# Swapping residues in a minibinder against ribonuclease P protein

The target is the ribonuclease P protein component from Rhodobacterales.

Target sequence: MTPPGMGGASGMPERSEASPAVSSCLTVLSKRADFLLAARARRQSAPAFTLQARRREEAPGGGIRIGFTCSKKVGNAVARNRAKRRLREIARAELPQHGRPGWDYVLIGRPDATATRPFEALRADLRRALDRLHADAP

Starting binder: NPEIEREISWAINYLREVFPEVTEEELREVERGLRGNDEAALREFLKRYPDDEYLEYVVMDVYERVKRMQ

The predicted pose of the binder on its target:
């Protein structure tokens, strides 16, 4: 079964054009199904997050897409929101140059570690995770 | 059923690696819930993580997959 949005013009706007809501070329994932596909693909653990990555099977013309979530036991929504904000910031800093067009990425934060690790260390973690994830030989 | 065992093993390993705040006791609770097709038990586990949509997505996706394999 192919939905009209899947078989025709995408319901997602083109990301090659400037977007008023986003100042980068990254598209944010929103669909549950895309997150679940990424969960079953490749992953790399870092000290303060997990990186997941999946190559889309469709046309190579698409850009980089990125999803954010943060695991948390019952408690502090503020810490979760801070952690997700910090993950967005490192993604903006690293994915344009170190991510691959046509790939979906998901960053899964841990509230304490993601929120408190020095920002430059968090950035370096992401770059190393991307390097390891994409350097994995067959 | 080896397909069910692979799915449950994947789920428990995934949760252990990706959600380190989930305890080993809770992983056993999830495993039992998946084996028993016990949605209520899985929902009780998920109540301890009420704002974690991603954890819910993964657990319930595995639950539905395991249920269909029966």

All structures and outcomes here were computed, with each effect judged by comparing predicted interfaces, and nothing was measured.

## 1. E17M and P50K

This mutant was predicted to diminish binding sharply, so the starting design remained the parent. In binder helix 1, E17 had formed a salt bridge with target R43 and a hydrogen bond to target S45, while loop residue P50 had rested on target V74. The mutant had no reliable pose. Methionine cannot supply that salt bridge, and lysine added positive charge near a basic surface, so either swap could have hurt.

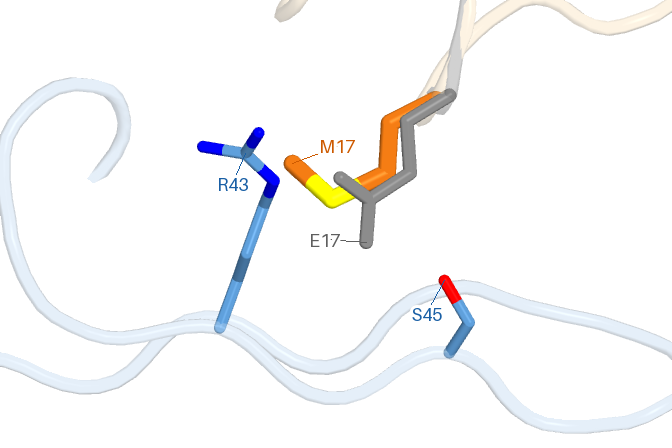
E17M overlaid on the parent's pose near target R43 and S45, with the old side chain gray, the new one orange and target residues blue. These views use one predicted model apiece and draw its polar contacts as dashes; the description keeps to bonds found in a majority of the models.

## 2. E17D and D51E

The pair was predicted to boost binding and became the parent. The shorter D17 kept the salt bridge to target R43, though not the hydrogen bond to S45. In the binder's loop, E51 only grazed target R80, where D51 had packed and made a backbone hydrogen bond. Binder E26 also lost its salt bridge to target K73, and binder Y57 its packing on target L36. These losses do not explain the gain.

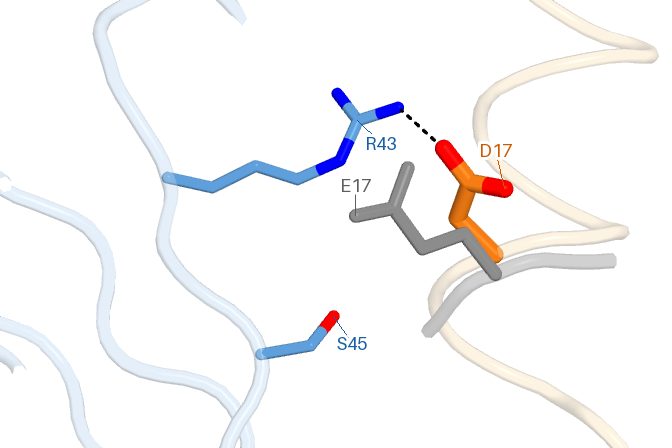
E17D beside target R43 and S45.

## 3. Y14V and F19L

By the score, this mutant was far inferior, and it was dropped. Y14, in binder helix 1, had lain against target A39, R43 and Q52 and hydrogen-bonded to Q52, whereas binder F19 had no steady contact. No dependable pose emerged. Valine lacks tyrosine's reach and hydroxyl, making Y14V the likelier cause.

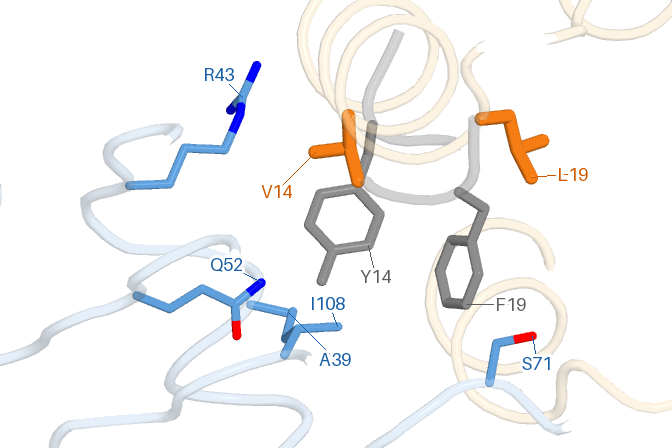
Y14V and F19L with target A39, R43, Q52, S71 and I108.

## 4. V18A and E51Q

A much weaker binder was expected from these swaps, and the parent stayed. Binder V18 had packed on I108 in a target strand, while E51 had only skimmed target R80. The mutant's placement was uncertain, but alanine may have left a hydrophobic gap, and glutamine removed a negative charge near basic residues.

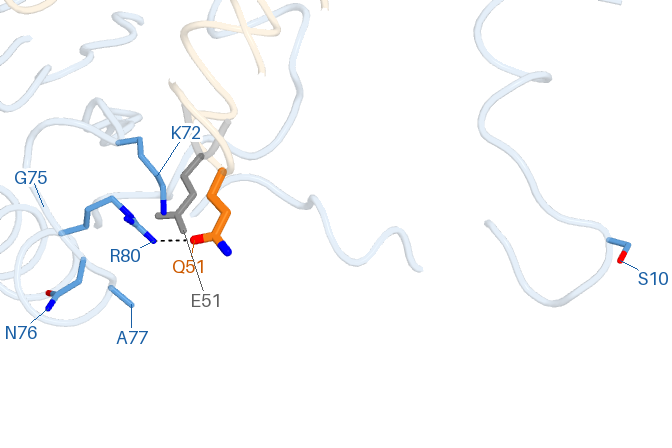
E51Q with target residues including K72, N76 and R80.

## 5. E21P and Y54H

Predicted binding was essentially unchanged, and neither swap was kept. Proline gave up binder E21's hydrogen bond to target S71. In helix 4, Y54 had packed on target F35, T69 and I108 and hydrogen-bonded to Q52; histidine retained only T69. Binder Y14 lost its packing on target R43, while binder Y57 regained target L36. Apparently, neither E21 nor Y54 was indispensable.

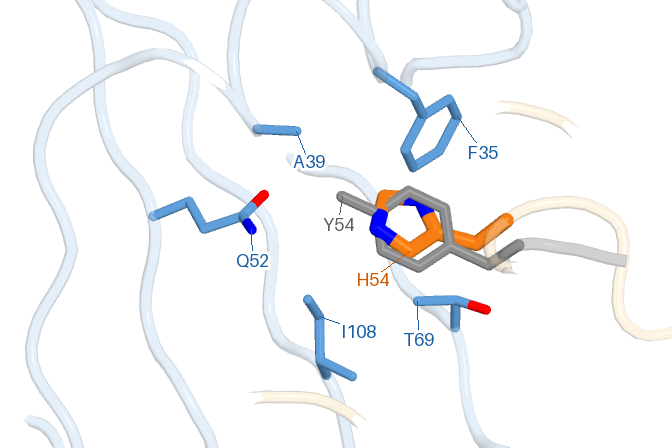
Y54H among target F35, A39, Q52, T69 and I108.

## 6. E7D and D17R

This combination was far inferior by the score and was discarded. Both helix 1 acids had formed salt bridges, E7 with target R40 and D17 with target R43. The mutant could not be placed with confidence. Aspartate merely shortened one acid, but arginine put a positive charge opposite R43, a plausible source of repulsion.

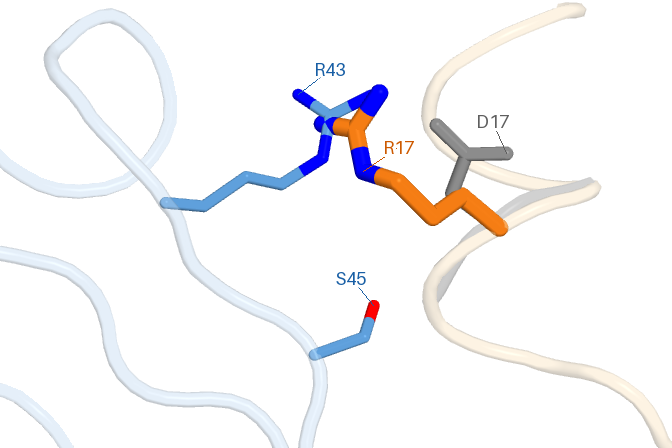
D17R overlaid on the parent's pose near target R43 and S45.

## 7. Y14H and P20K

Binding was predicted to diminish greatly, so the parent stood. Binder H14 still packed on target A39 and made a hydrogen bond to R43, but it lost Q52, and the pose shifted. Loop position 20 hardly reached target R110 as either proline or lysine. The smaller ring probably could not stand in for tyrosine.

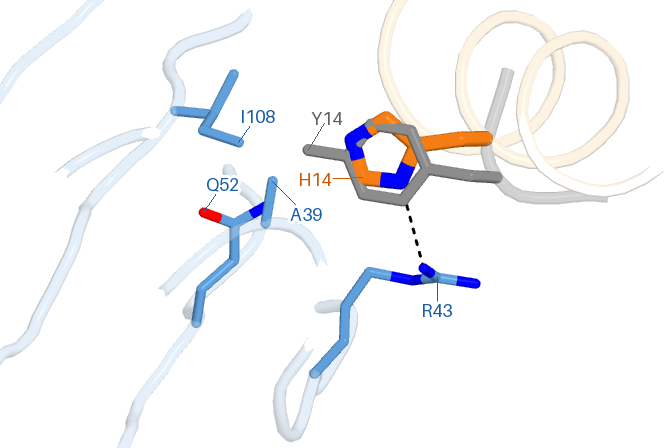
Y14H with target A39, R43, Q52 and I108.

## 8. Y14M and R65K

The mutant was expected to be a far weaker binder and was set aside. In helix 4, K65 sat against target R40 just as arginine had, like charge included. Binder M14, however, only brushed target A39, R43 and Q52. Added packing of binder W10 on target A39 and binder Y57 on target L36 did not compensate, suggesting that position 14 needed more than a flexible hydrophobic chain.

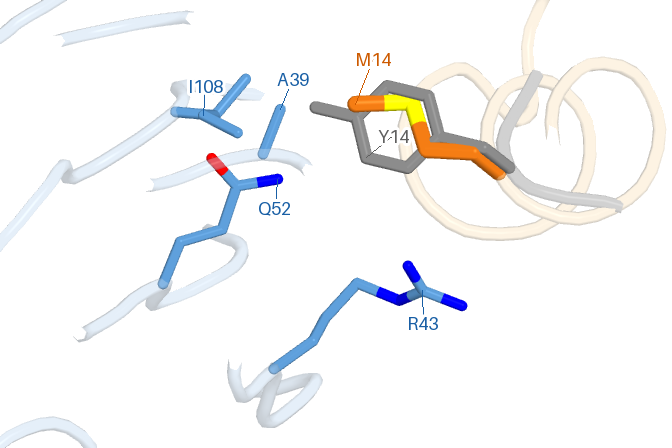
Y14M near target A39, R43, Q52 and I108.

## 9. Y14N and E21R

These swaps were predicted to diminish binding severely and were not retained. Binder Y14's contacts and E21's hydrogen bond to target S71 gave way to an uncertain pose. Asparagine can form hydrogen bonds but is probably too short to fill tyrosine's place. Arginine also reversed a charge near the target's lysine-bearing loop.

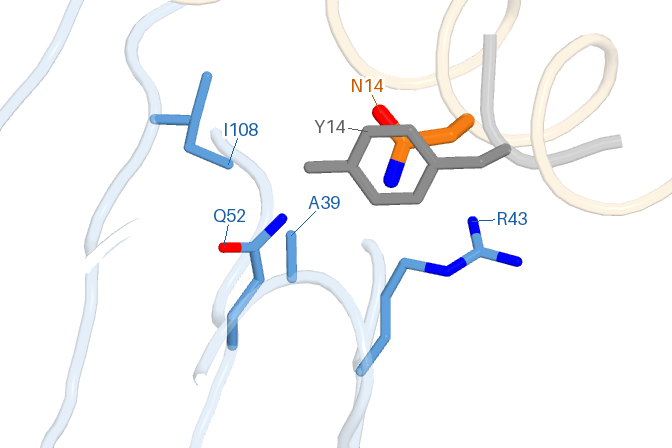
Y14N alongside target A39, R43, Q52 and I108.

## 10. E7Q and V58W

The score rated this mutant far inferior, leaving the parent in place. Glutamine removed the charge behind binder E7's salt bridge to target R40. V58, in helix 4, had made only glancing contact with target L36, and tryptophan may have been too bulky there. Without a trustworthy pose, both explanations remained tentative.

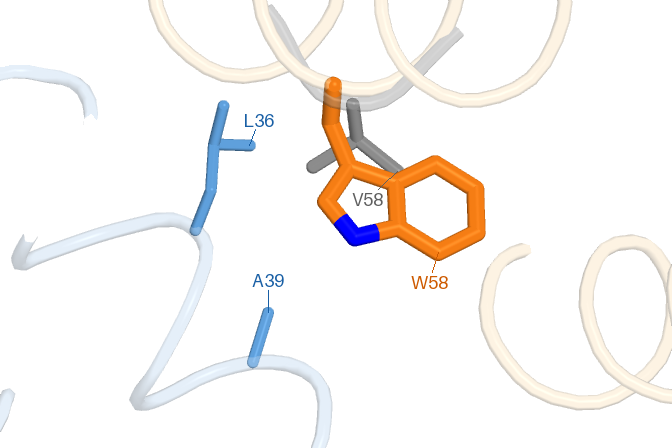
V58W overlaid on the parent's pose near target L36 and A39.

## 11. Y14D and Y49W

Much weaker binding was expected, and both swaps were abandoned. Binder Y49 had packed on target K73 from a loop, and tryptophan at least kept an aromatic ring there. Aspartate removed Y14's ring altogether. No convincing pose formed, so a negative charge near target R43 was apparently no substitute, although Y49W may have contributed.

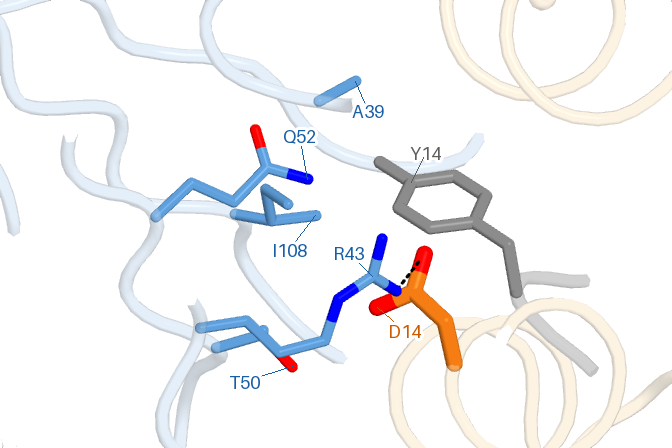
Y14D with target A39, R43, T50, Q52 and I108.

## 12. D61I and R65V

This pair was predicted to diminish binding substantially, and the parent was retained. In binder helix 4, D61 had packed on target L36 and formed a salt bridge with R40, which binder R65 also touched. The mutant had no well-defined pose. Removing R65's like charge might have helped, but the salt bridge went too, and both new side chains are beta-branched, which helices tend to disfavor.

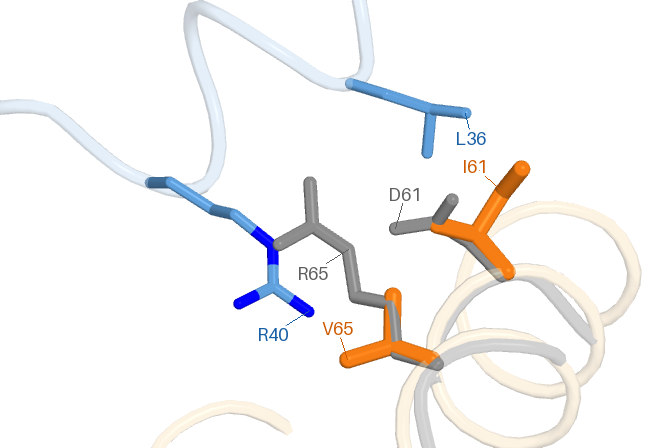
D61I and R65V overlaid on the parent's pose near target L36 and R40.

## 13. A11G and E53M

The mutant was superior by the score and became the new parent. Neither binder position, 11 in helix 1 or 53 in helix 4, touched the target steadily before or after. The contacts therefore did not account for the gain, and neither swap could be credited alone.

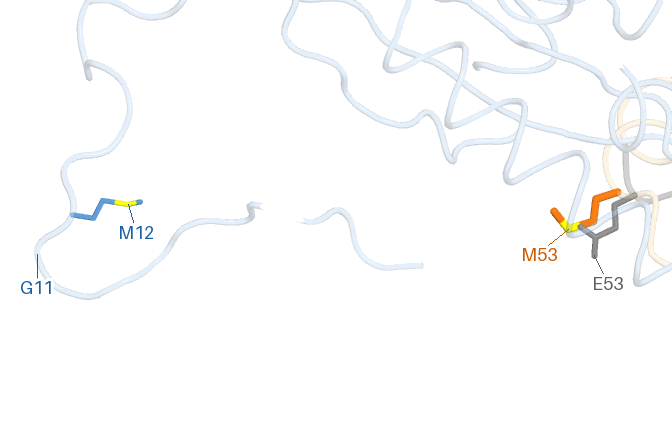
E53M with target G11 and M12.

## 14. G33A and Y54L

A stronger binder was expected from this pair, and both swaps were carried forward. Binder L54 kept the packing on target T69 and I108 but let go of F35 and Q52. Binder M53 and Y57 now packed on target F35, and binder D52 gained a hydrogen bond to target S71. Meanwhile, binder F19 and P50 lost contact with target S71 and V74, respectively.

The smaller leucine may have let its neighbors settle around F35. A33 made no steady target contact but could have stabilized helix 2, since alanine favors helices more than glycine does.

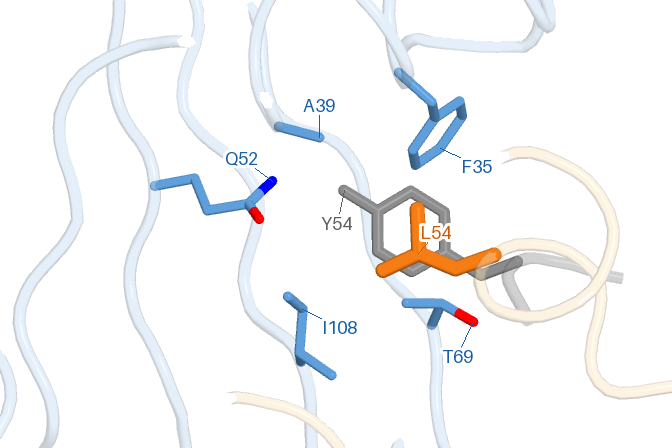
Y54L among target F35, A39, Q52, T69 and I108.

## 15. R48N and D52N

By the score, this mutant was about level with the parent, which stayed. In the binder's loop, N52 packed on target S71 instead of hydrogen-bonding to it. N48, in helix 3, lightly touched target K72, K73 and V74, where arginine had made no steady contact. Binder F19 and P50 recovered their contacts while E51 lost its packing on target K72, perhaps an even trade.

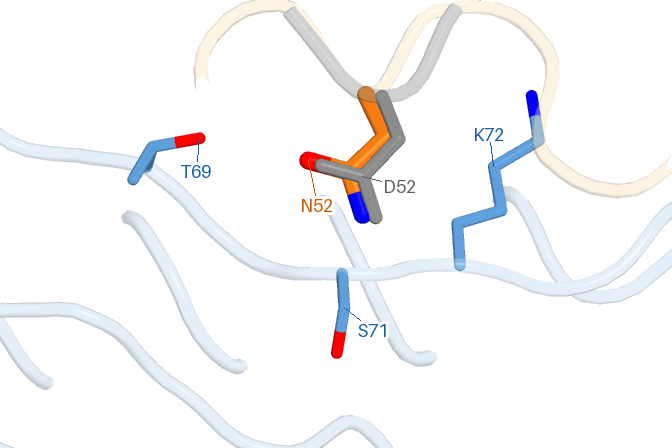
D52N beside target T69, S71 and K72.

## 16. E7D and D52N

No real change in binding was predicted, and the swaps were left behind. Binder D7 lost the salt bridge to target R40, and N52 again merely packed on target S71. A new salt bridge from binder E64 to target R32, plus binder P50 packing on target V74, may have compensated. The tolerance of E7D here pointed toward D17R as the problem in mutant 6, although the parents differed.

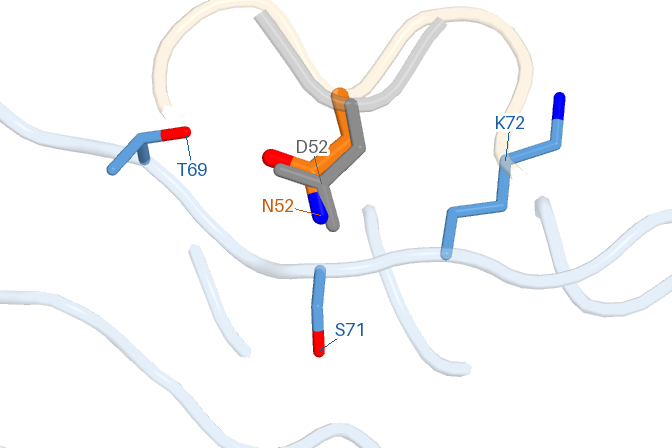
D52N near target T69, S71 and K72.

## 17. R6A and D52N

This mutant was expected to bind about as well as the parent and was not adopted. Binder position 6 had no steady target contact with either side chain, and N52 scarcely reached target S71. As in the other D52N mutants, that hydrogen bond seemed dispensable.

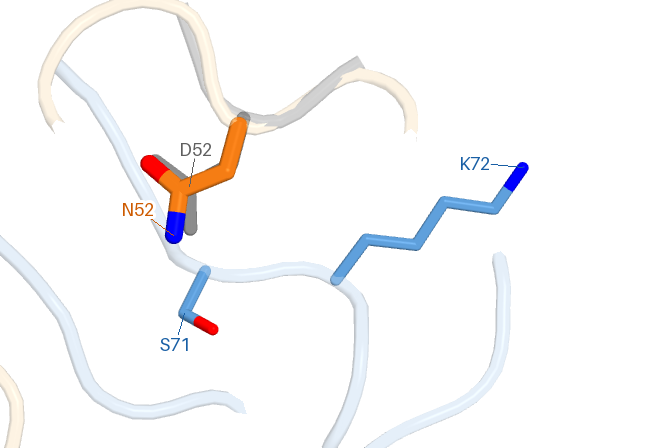
D52N with target S71 and K72.

## The final design and what the target wants

The best design was mutant 14, carrying A11G, E17D, G33A, D51E, E53M and Y54L. It had a confidently modelled interface and was predicted to bind far more strongly than the starting design.

Final binder: NPEIEREISWGINYLRDVFPEVTEEELREVERALRGNDEAALREFLKRYPEDMLLEYVVMDVYERVKRMQ

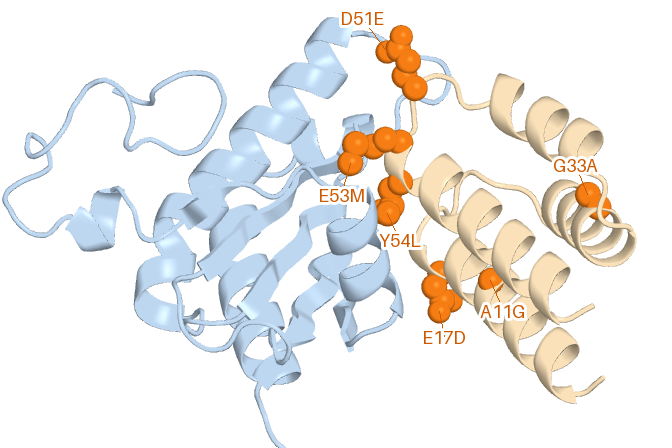
The final complex, with the target pale blue, the binder pale orange and side chains that differ from the start as orange spheres.

The predictions favor tyrosine at binder position 14, packing on target A39 and hydrogen-bonding to Q52. Every mutant that replaced it fared far worse, though each carried a second swap. They also favor hydrophobic cover for the target's nonpolar patch: binder V18 and L54 on I108, M53 and Y57 on F35, and Y57 on L36 as well. Leucine was enough at position 54.

Around that patch, the predictions favor acids facing the target's basic residues: binder D17 opposite R43, E7 and D61 opposite R40, and E51 opposite K72. Binder W10 and Y49 add aromatic packing on target R40 and K73, while the hydrogen bonds to target S71 appear optional. As far as paired swaps can show, the changes to avoid are replacing Y14, neutralizing those acids or reversing the charge at 17, shrinking V18 and putting a bulky residue at 58.